**Scientist:** The target is CRISPR-associated endonuclease Cas2 from Micrococcales: MADPVWLLVMFDLPVQTKAQQKAANQFRNLLLDLGCSRVQFSVYARYFPNASQSHRVVKNIEENISPGGAVRIMRFSDAVWSSMKRFEAEGQAIEAEEPEDQLLLF

The starting nanobody, numbered sequentially along its chain, is: EVQLVESGGGLVQPGGSLTLSCAASGFLIEYFASAWYRQAPGKKRELVAGINIDGDLIYMDSVKGRFTISRDNAKNSVYLQMNSLRAEDTAVYYCAARSEFSPAPPYWGQGTLVTVSS

Here is the predicted structure of the unmutated complex.
Amino acid sequence: MADPVWLLVMFDLPVQTKAQQKAANQFRNLLLDLGCSRVQFSVYARYFPNASQSHRVVKNIEENISPGGAVRIMRFSDAVWSSMKRFEAEGQAIEAEEPEDQLLLF
Amino acid sequence: EVQLVESGGGLVQPGGSLTLSCAASGFLIEYFASAWYRQAPGKKRELVAGINIDGDLIYMDSVKGRFTISRDNAKNSVYLQMNSLRAEDTAVYYCAARSEFSPAPPYWGQGTLVTVSS
Repeated sequence: MADPVWLLVMFDLPVQTKAQQKAANQFRNLLLDLGCSRVQFSVYARYFPNASQSHRVVKNIEENISPGGAVRIMRFSDAVWSSMKRFEAEGQAIEAEEPEDQLLLF
Repeated sequence: EVQLVESGGGLVQPGGSLTLSCAASGFLIEYFASAWYRQAPGKKRELVAGINIDGDLIYMDSVKGRFTISRDNAKNSVYLQMNSLRAEDTAVYYCAARSEFSPAPPYWGQGTLVTVSS
């Protein structure tokens, strides 16, 4: 029977060449076309009212990973997902420490 | 070869305006999140404004309504329009870009100095 789940998709794709950059963007667009929404940097998610419905989406993702890319996919129950704690630093101006270690937040 | 080159900094009077430019080469800016940071003497570098690959914008509170970040994909460039400049805006401004697809560290420019003084 139905058991609502969230599919979480995390990826690390090659972007050294312009061709790789375009391929990475095509993969991201595939996730959007599959109904995933951006959660944060390189992290996408989609709700399924029935866990079985997520299997076709996972297969589609697996078949379309950019060459050299790494993708991790996790399933969470809706209960676990709903308990997620969310924090945001005030002002969104995150302290810059070292330029090579600075992360862009948004 | 990847490079970000800032330009447009200089000396300006309070209330004045400047446009900073950041020209990217070696990668396509449209597929990267981009941001302007600034660092004043004796202070930590701080995020001023950012634009992600979807075009979503963020601004630090003190610059909202005065600064505008924009991106021109045809010119492979990011801009910061700075209006109603104040003395506290004096800093070295840095352009940064980071892939939203990879954990690699961001690319940084060398910075351009903005001095606001009467």

All structures and binding effects here are predicted by computation rather than measured in a laboratory.

What does the binder mutation F101I, in CDR3, do?

**Colleague:** The design is predicted to bind more weakly. Binder F101 rests against target F11, V15, A24, N25 and R28, and its backbone hydrogen-bonds to that of target L13. Isoleucine cannot be placed reliably, but a smaller, branched side chain probably fits this site less well than a flat ring.

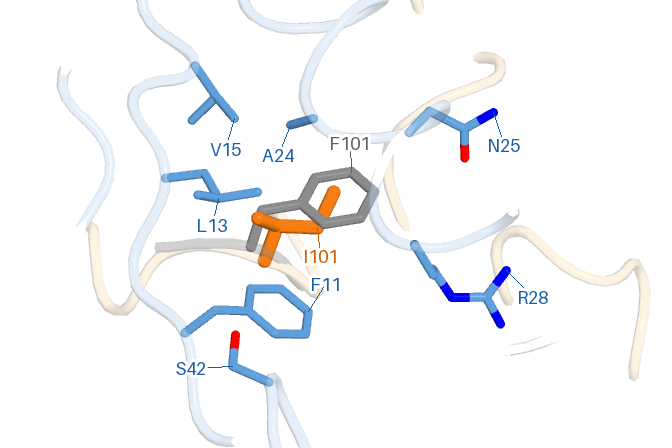
F101I near target F11, L13, A24 and R28, with the old side chain gray, the new one orange and target residues blue. Dashes in these pictures mark polar contacts in a single prediction; the discussion ignores those that don't recur across predictions.

**Scientist:** How about S99R, in the same loop?

**Colleague:** The modelled interface deteriorates sharply. Binder S99 only grazes target V15 and F41, and there is no dependable placement for the arginine. My inference is that a long, charged side chain is hard to accommodate beside those nonpolar residues.

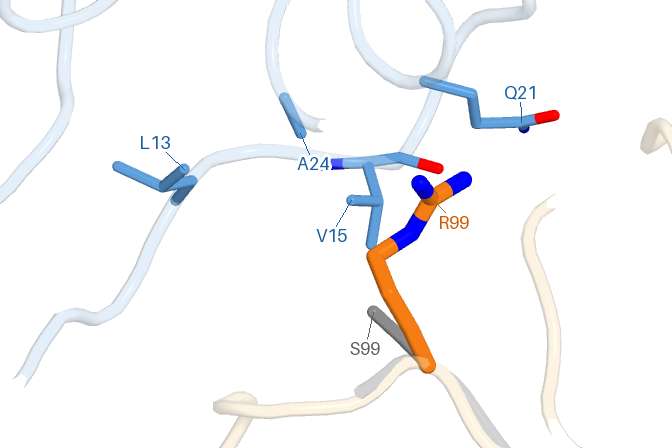
S99R laid onto the earlier design's pose, with target L13, V15, Q21 and A24.

**Scientist:** And A104D, further along CDR3?

**Colleague:** Predicted binding is about the same, so the starting design remains the running best. The alanine has no lasting target contact, whereas aspartate hydrogen-bonds to target Q16. That bond may only repay the cost of taking the polar groups out of water.

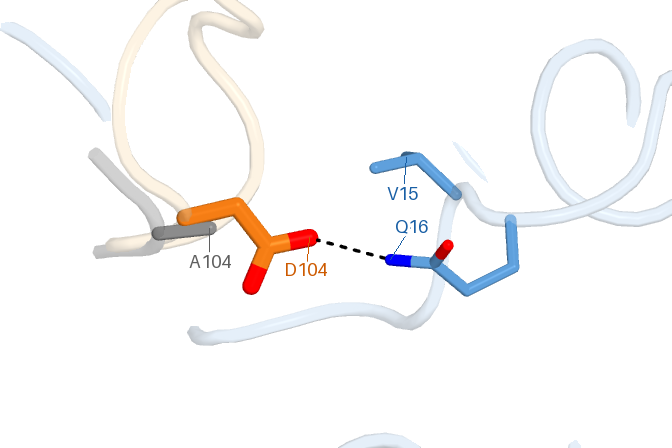
A104D beside target V15 and Q16.

**Scientist:** What happens with L28R, in CDR1?

**Colleague:** This variant is predicted to bind more weakly. Binder L28 lies against target K18 and K22, with a backbone hydrogen bond to target Q21. The arginine's position is uncertain, but leucine plausibly suits the lysines' hydrocarbon stems, while another positive charge would repel their tips.

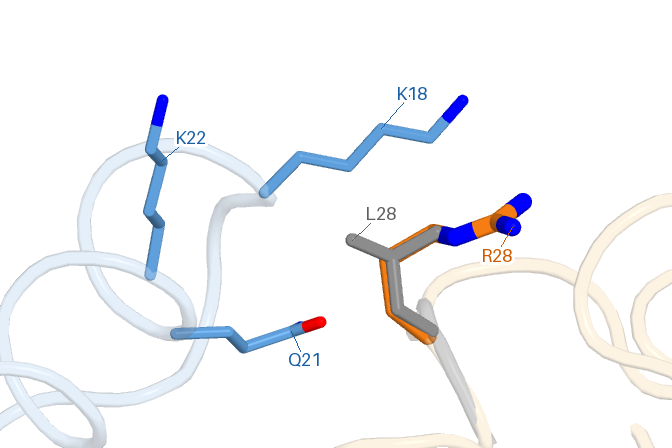
L28R with target K18, Q21 and K22.

**Scientist:** Where does I51V, in CDR2, leave things?

**Colleague:** The modelled interface holds roughly level, and the mutation is not kept. Either side chain just brushes target F106. Elsewhere, binder R98 loses contact with target L103, and binder W108 with target P99, at no evident cost.

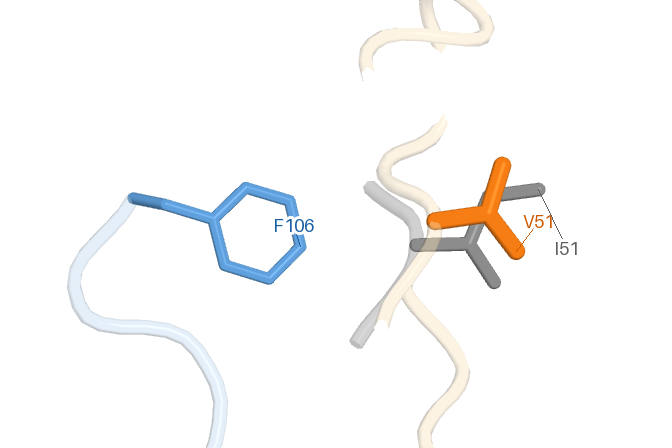
I51V next to target F106.

**Scientist:** What about its neighbour, with N52D?

**Colleague:** The modelled interface improves, making this the running best. The asparagine lies against target F106; aspartate instead forms a salt bridge with target R38. Binder A33 also gains contact with target F41, and binder S102 a backbone hydrogen bond to target S42. Aspartate is nearly the same size as asparagine, so the likely benefit is a negative charge facing the arginine without added bulk.

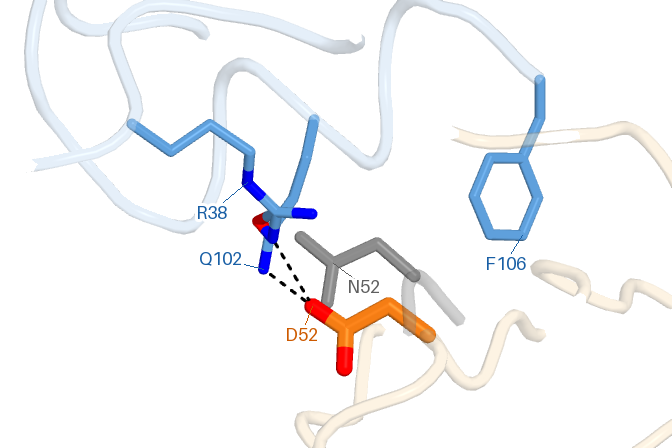
N52D with target R38, Q102 and F106.

**Scientist:** The next step combines F32M in CDR1, G50N in CDR2, and R98L and S102Y in CDR3. What follows?

**Colleague:** Binding is predicted to be much weaker. In the running best, binder F32 touches target Q21, binder G50 skims target F106, and binder R98 rests on target F41. Binder S102 hydrogen-bonds to target D12 and S42. None of the replacements can be located with confidence. Added bulk at binder positions 50 and 102 could crowd the interface, but no single mutation can be blamed.

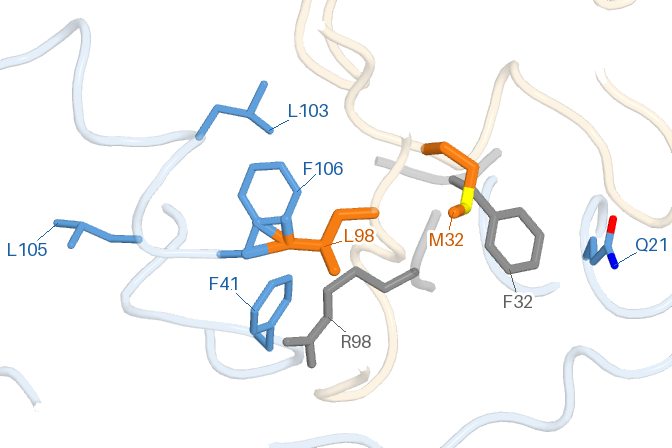
R98L and F32M with target Q21, F41, L103, L105 and F106.

**Scientist:** How does A33D, in CDR1, fare?

**Colleague:** The modelled interface deteriorates. Binder A33 touches target F41 and F106, while aspartate keeps only the latter contact. Binder S102 also loses its hydrogen bonds to target D12 and S42. A carboxylate is probably a poor neighbour for these aromatic rings.

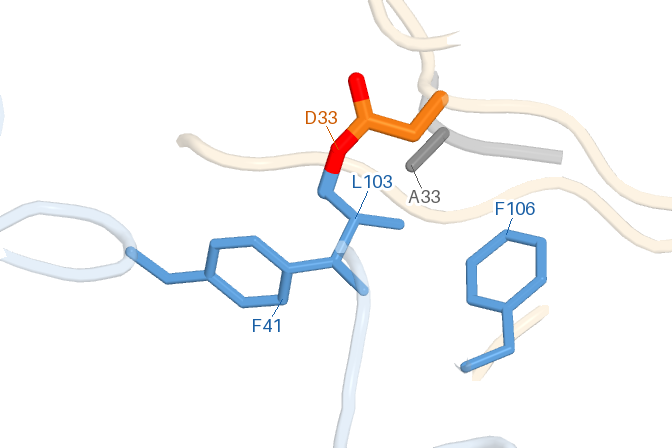
A33D near target F41, L103 and F106.

**Scientist:** And I53Q, in CDR2?

**Colleague:** It is predicted to bind more weakly. Both side chains lean on target R28, though isoleucine may better suit the arginine's nonpolar stem. Binder E100 gains bonds to target R28 and Y44, and binder L47 meets target I94, but the contacts with target F41 and S42 that came with N52D disappear. Such mixed changes leave the cause unclear.

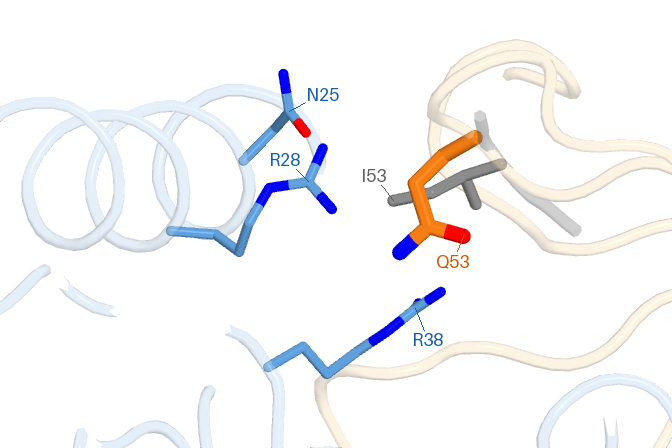
I53Q with target N25, R28 and R38.

**Scientist:** Back in CDR1, what does A33E give?

**Colleague:** Weaker predicted binding. Glutamate keeps alanine's contacts with target F41 and F106 and adds a salt bridge to target R38, while binder E100 gains contacts with target R28, R38 and Y44. Yet binder S102 again loses its hydrogen bonds to target D12 and S42. Both acids at this position seem to disturb how CDR3 sits, which extra charge pairs do not offset.

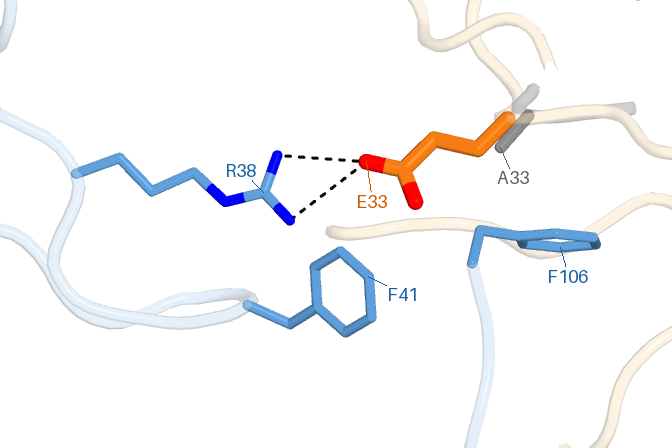
A33E beside target R38, F41 and F106.

**Scientist:** What is the effect of L57T, in CDR2?

**Colleague:** Predicted binding is essentially unchanged, and the running best still carries only N52D. Neither leucine nor threonine touches the target consistently, which probably explains the tolerance.

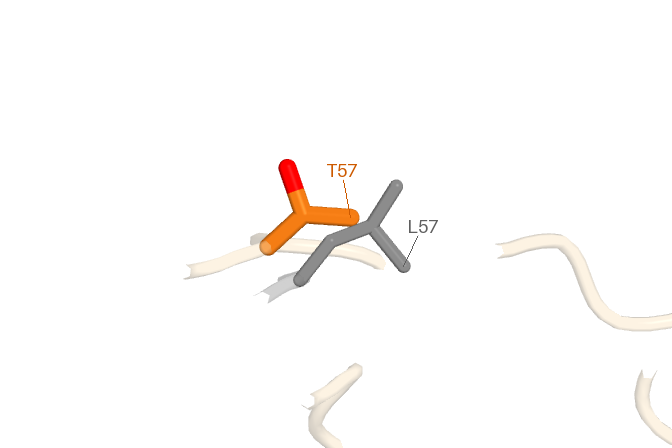
L57T, with no target residue close enough to draw.

**Scientist:** How does the design respond to F101D, in CDR3?

**Colleague:** Its modelled interface deteriorates severely. The binder's phenylalanine nestles among target F11, L13, V15, A24, N25 and R28, with backbone hydrogen bonds to target L13 and S42. The aspartate has no trustworthy placement. Removing the ring and bringing charge into a largely nonpolar site would explain the loss, even with an arginine nearby.

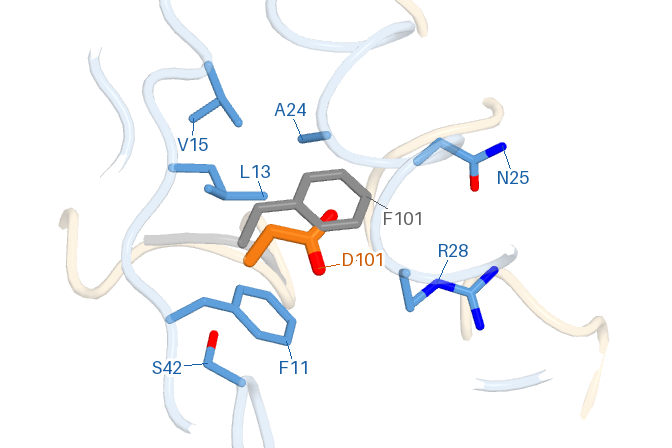
F101D among target F11, L13, V15, A24 and R28.

**Scientist:** What about I51T, in CDR2?

**Colleague:** It is predicted to bind about as tightly as the running best and is not carried forward. Isoleucine's faint contact with target F106 goes, the binder shifts, and binder P106 meets that ring instead. Together with I51V, this suggests that binder position 51 contributes little directly.

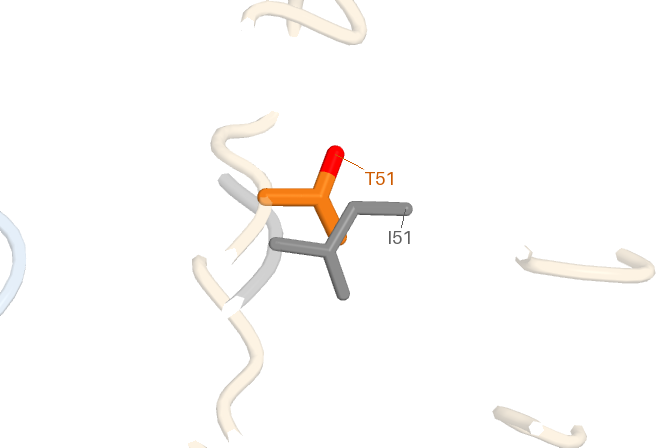
I51T, with no target residue within drawing range.

**Scientist:** And P103S, in CDR3?

**Colleague:** This design is predicted to bind more tightly and becomes the running best. Proline merely rests against target D12, whereas serine hydrogen-bonds to it through both backbone and side chain. Serine offers a backbone NH and a hydroxyl that proline lacks, which likely suits the carboxylate. Nearby, target V15 trades its contact with binder F101 for binder S99 and S102, and the latter gives up its backbone bond to target S42.

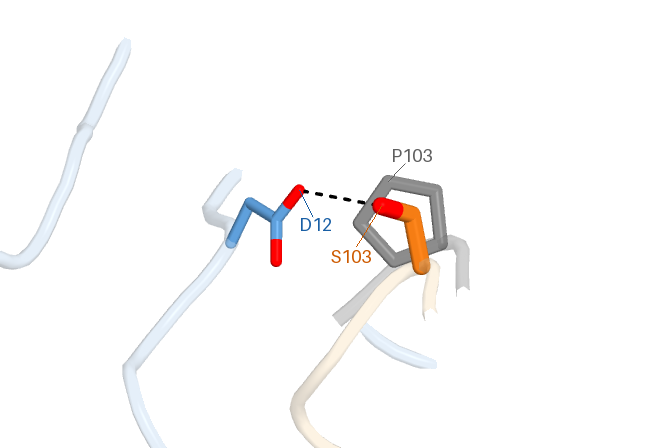
P103S beside target D12.

**Scientist:** What comes of Y31S, in CDR1?

**Colleague:** A large deterioration in the modelled interface. Binder Y31 spreads across Q21, K22 and N25 on a target helix. Where serine would sit is uncertain, but it is presumably too short to cover the same surface.

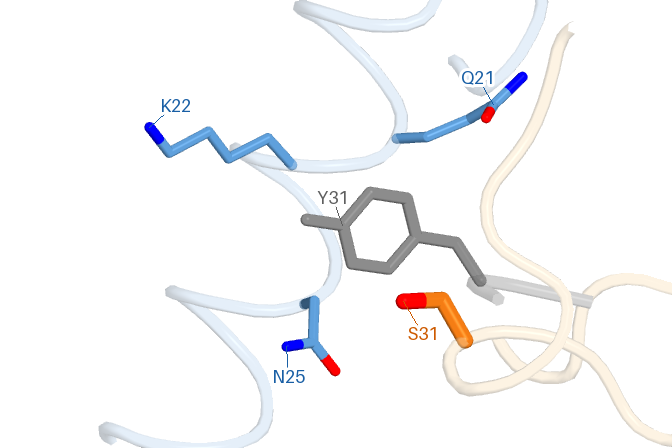
Y31S with target Q21, K22 and N25.

**Scientist:** Now take L28D and A33P in CDR1, together with D52N and D54A in CDR2. How does that step go?

**Colleague:** The variant is predicted to bind far more weakly. Beforehand, binder L28 contacts target K18 and Q21, and binder A33 touches target F41. Binder D52 pairs with target R38 and touches target L104, while binder D54 pairs with target R28. The new residues have no reliable positions. Removing both salt-bridging acids is a plausible cause, though it cannot be separated from the CDR1 changes.

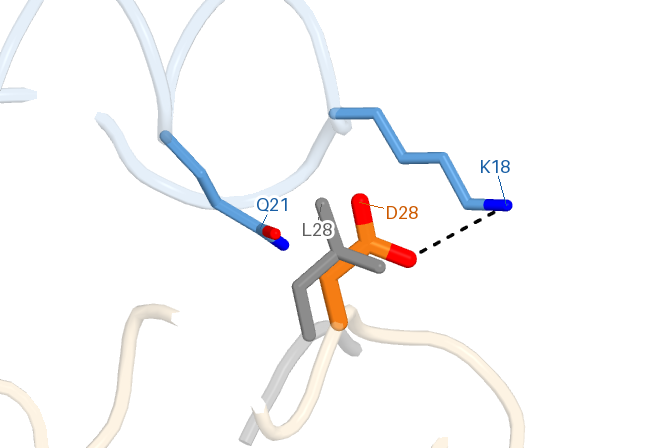
L28D near target K18 and Q21.

**Scientist:** What about G26D in CDR1 and L57T in CDR2, with F101H and A104D in CDR3?

**Colleague:** The modelled interface improves, and all four join the running best. Binder G26 grazes target Q16 and Q21, while its replacement grazes target K18, perhaps with some charge attraction. Binder position 57 still has no persistent contact. Histidine keeps phenylalanine's contacts with target F11, A24 and R28 and the backbone bond to target L13, but loses target N25. Binder D104 adds a hydrogen bond to target Q16 that alanine lacks. L57T and A104D each change little alone in earlier designs, and the other two are never isolated, so the credit belongs to the combination.

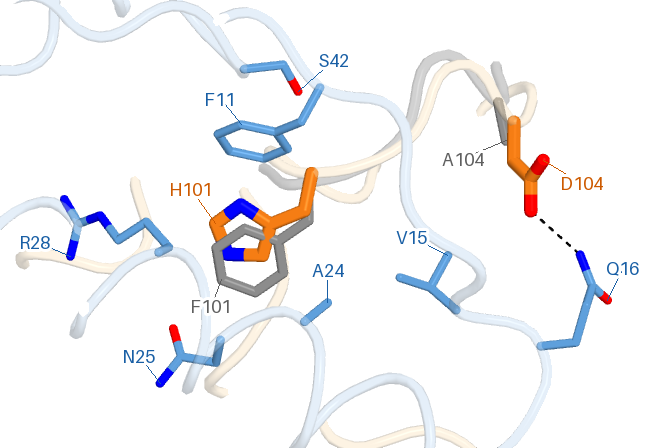
F101H and A104D with target F11, Q16, A24, N25 and R28.

**Scientist:** Which design is best overall?

**Colleague:** The one carrying G26D, N52D, L57T, F101H, P103S and A104D: EVQLVESGGGLVQPGGSLTLSCAASDFLIEYFASAWYRQAPGKKRELVAGIDIDGDTIYMDSVKGRFTISRDNAKNSVYLQMNSLRAEDTAVYYCAARSEHSSDPPYWGQGTLVTVSS

It is predicted to bind far more tightly than the starting design, with moderate confidence in the modelled interface.

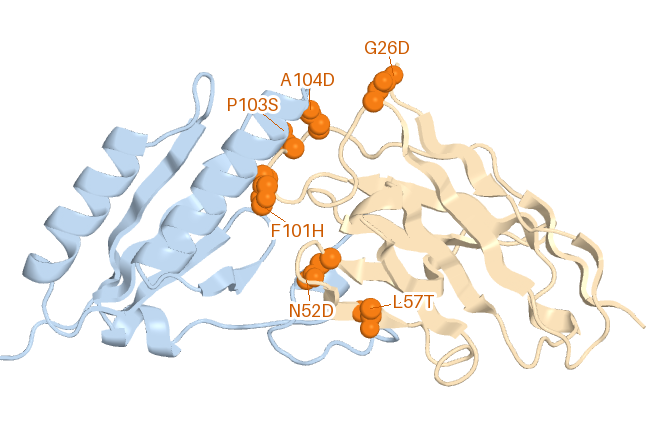
The whole final complex, with the target pale blue, the binder pale orange and side chains that differ from the start as orange spheres.

**Scientist:** So what does this target want from a binder?

**Colleague:** The predictions favor acids facing its arginines: binder D52 and E100 toward target R38, and binder D54 toward target R28. Of these, only D52 has its benefit isolated. In CDR3 they favor a flat ring, phenylalanine or histidine, at position 101 against target F11 and A24, and hydrogen-bond donors at position 103 for target D12. Along the target's helical surface, they favor keeping binder L28, Y31 and I53 for nonpolar and aromatic contact. Binder positions 33 and 99 do best with small, uncharged residues, while 51 and 57 tolerate the changes tried.

The predictions argue against giving the binder arginine at 28 or 99, acids at 33, serine at 31, glutamine at 53, or isoleucine or aspartate at 101. An added salt bridge appears to help only when it leaves the surrounding loop contacts intact.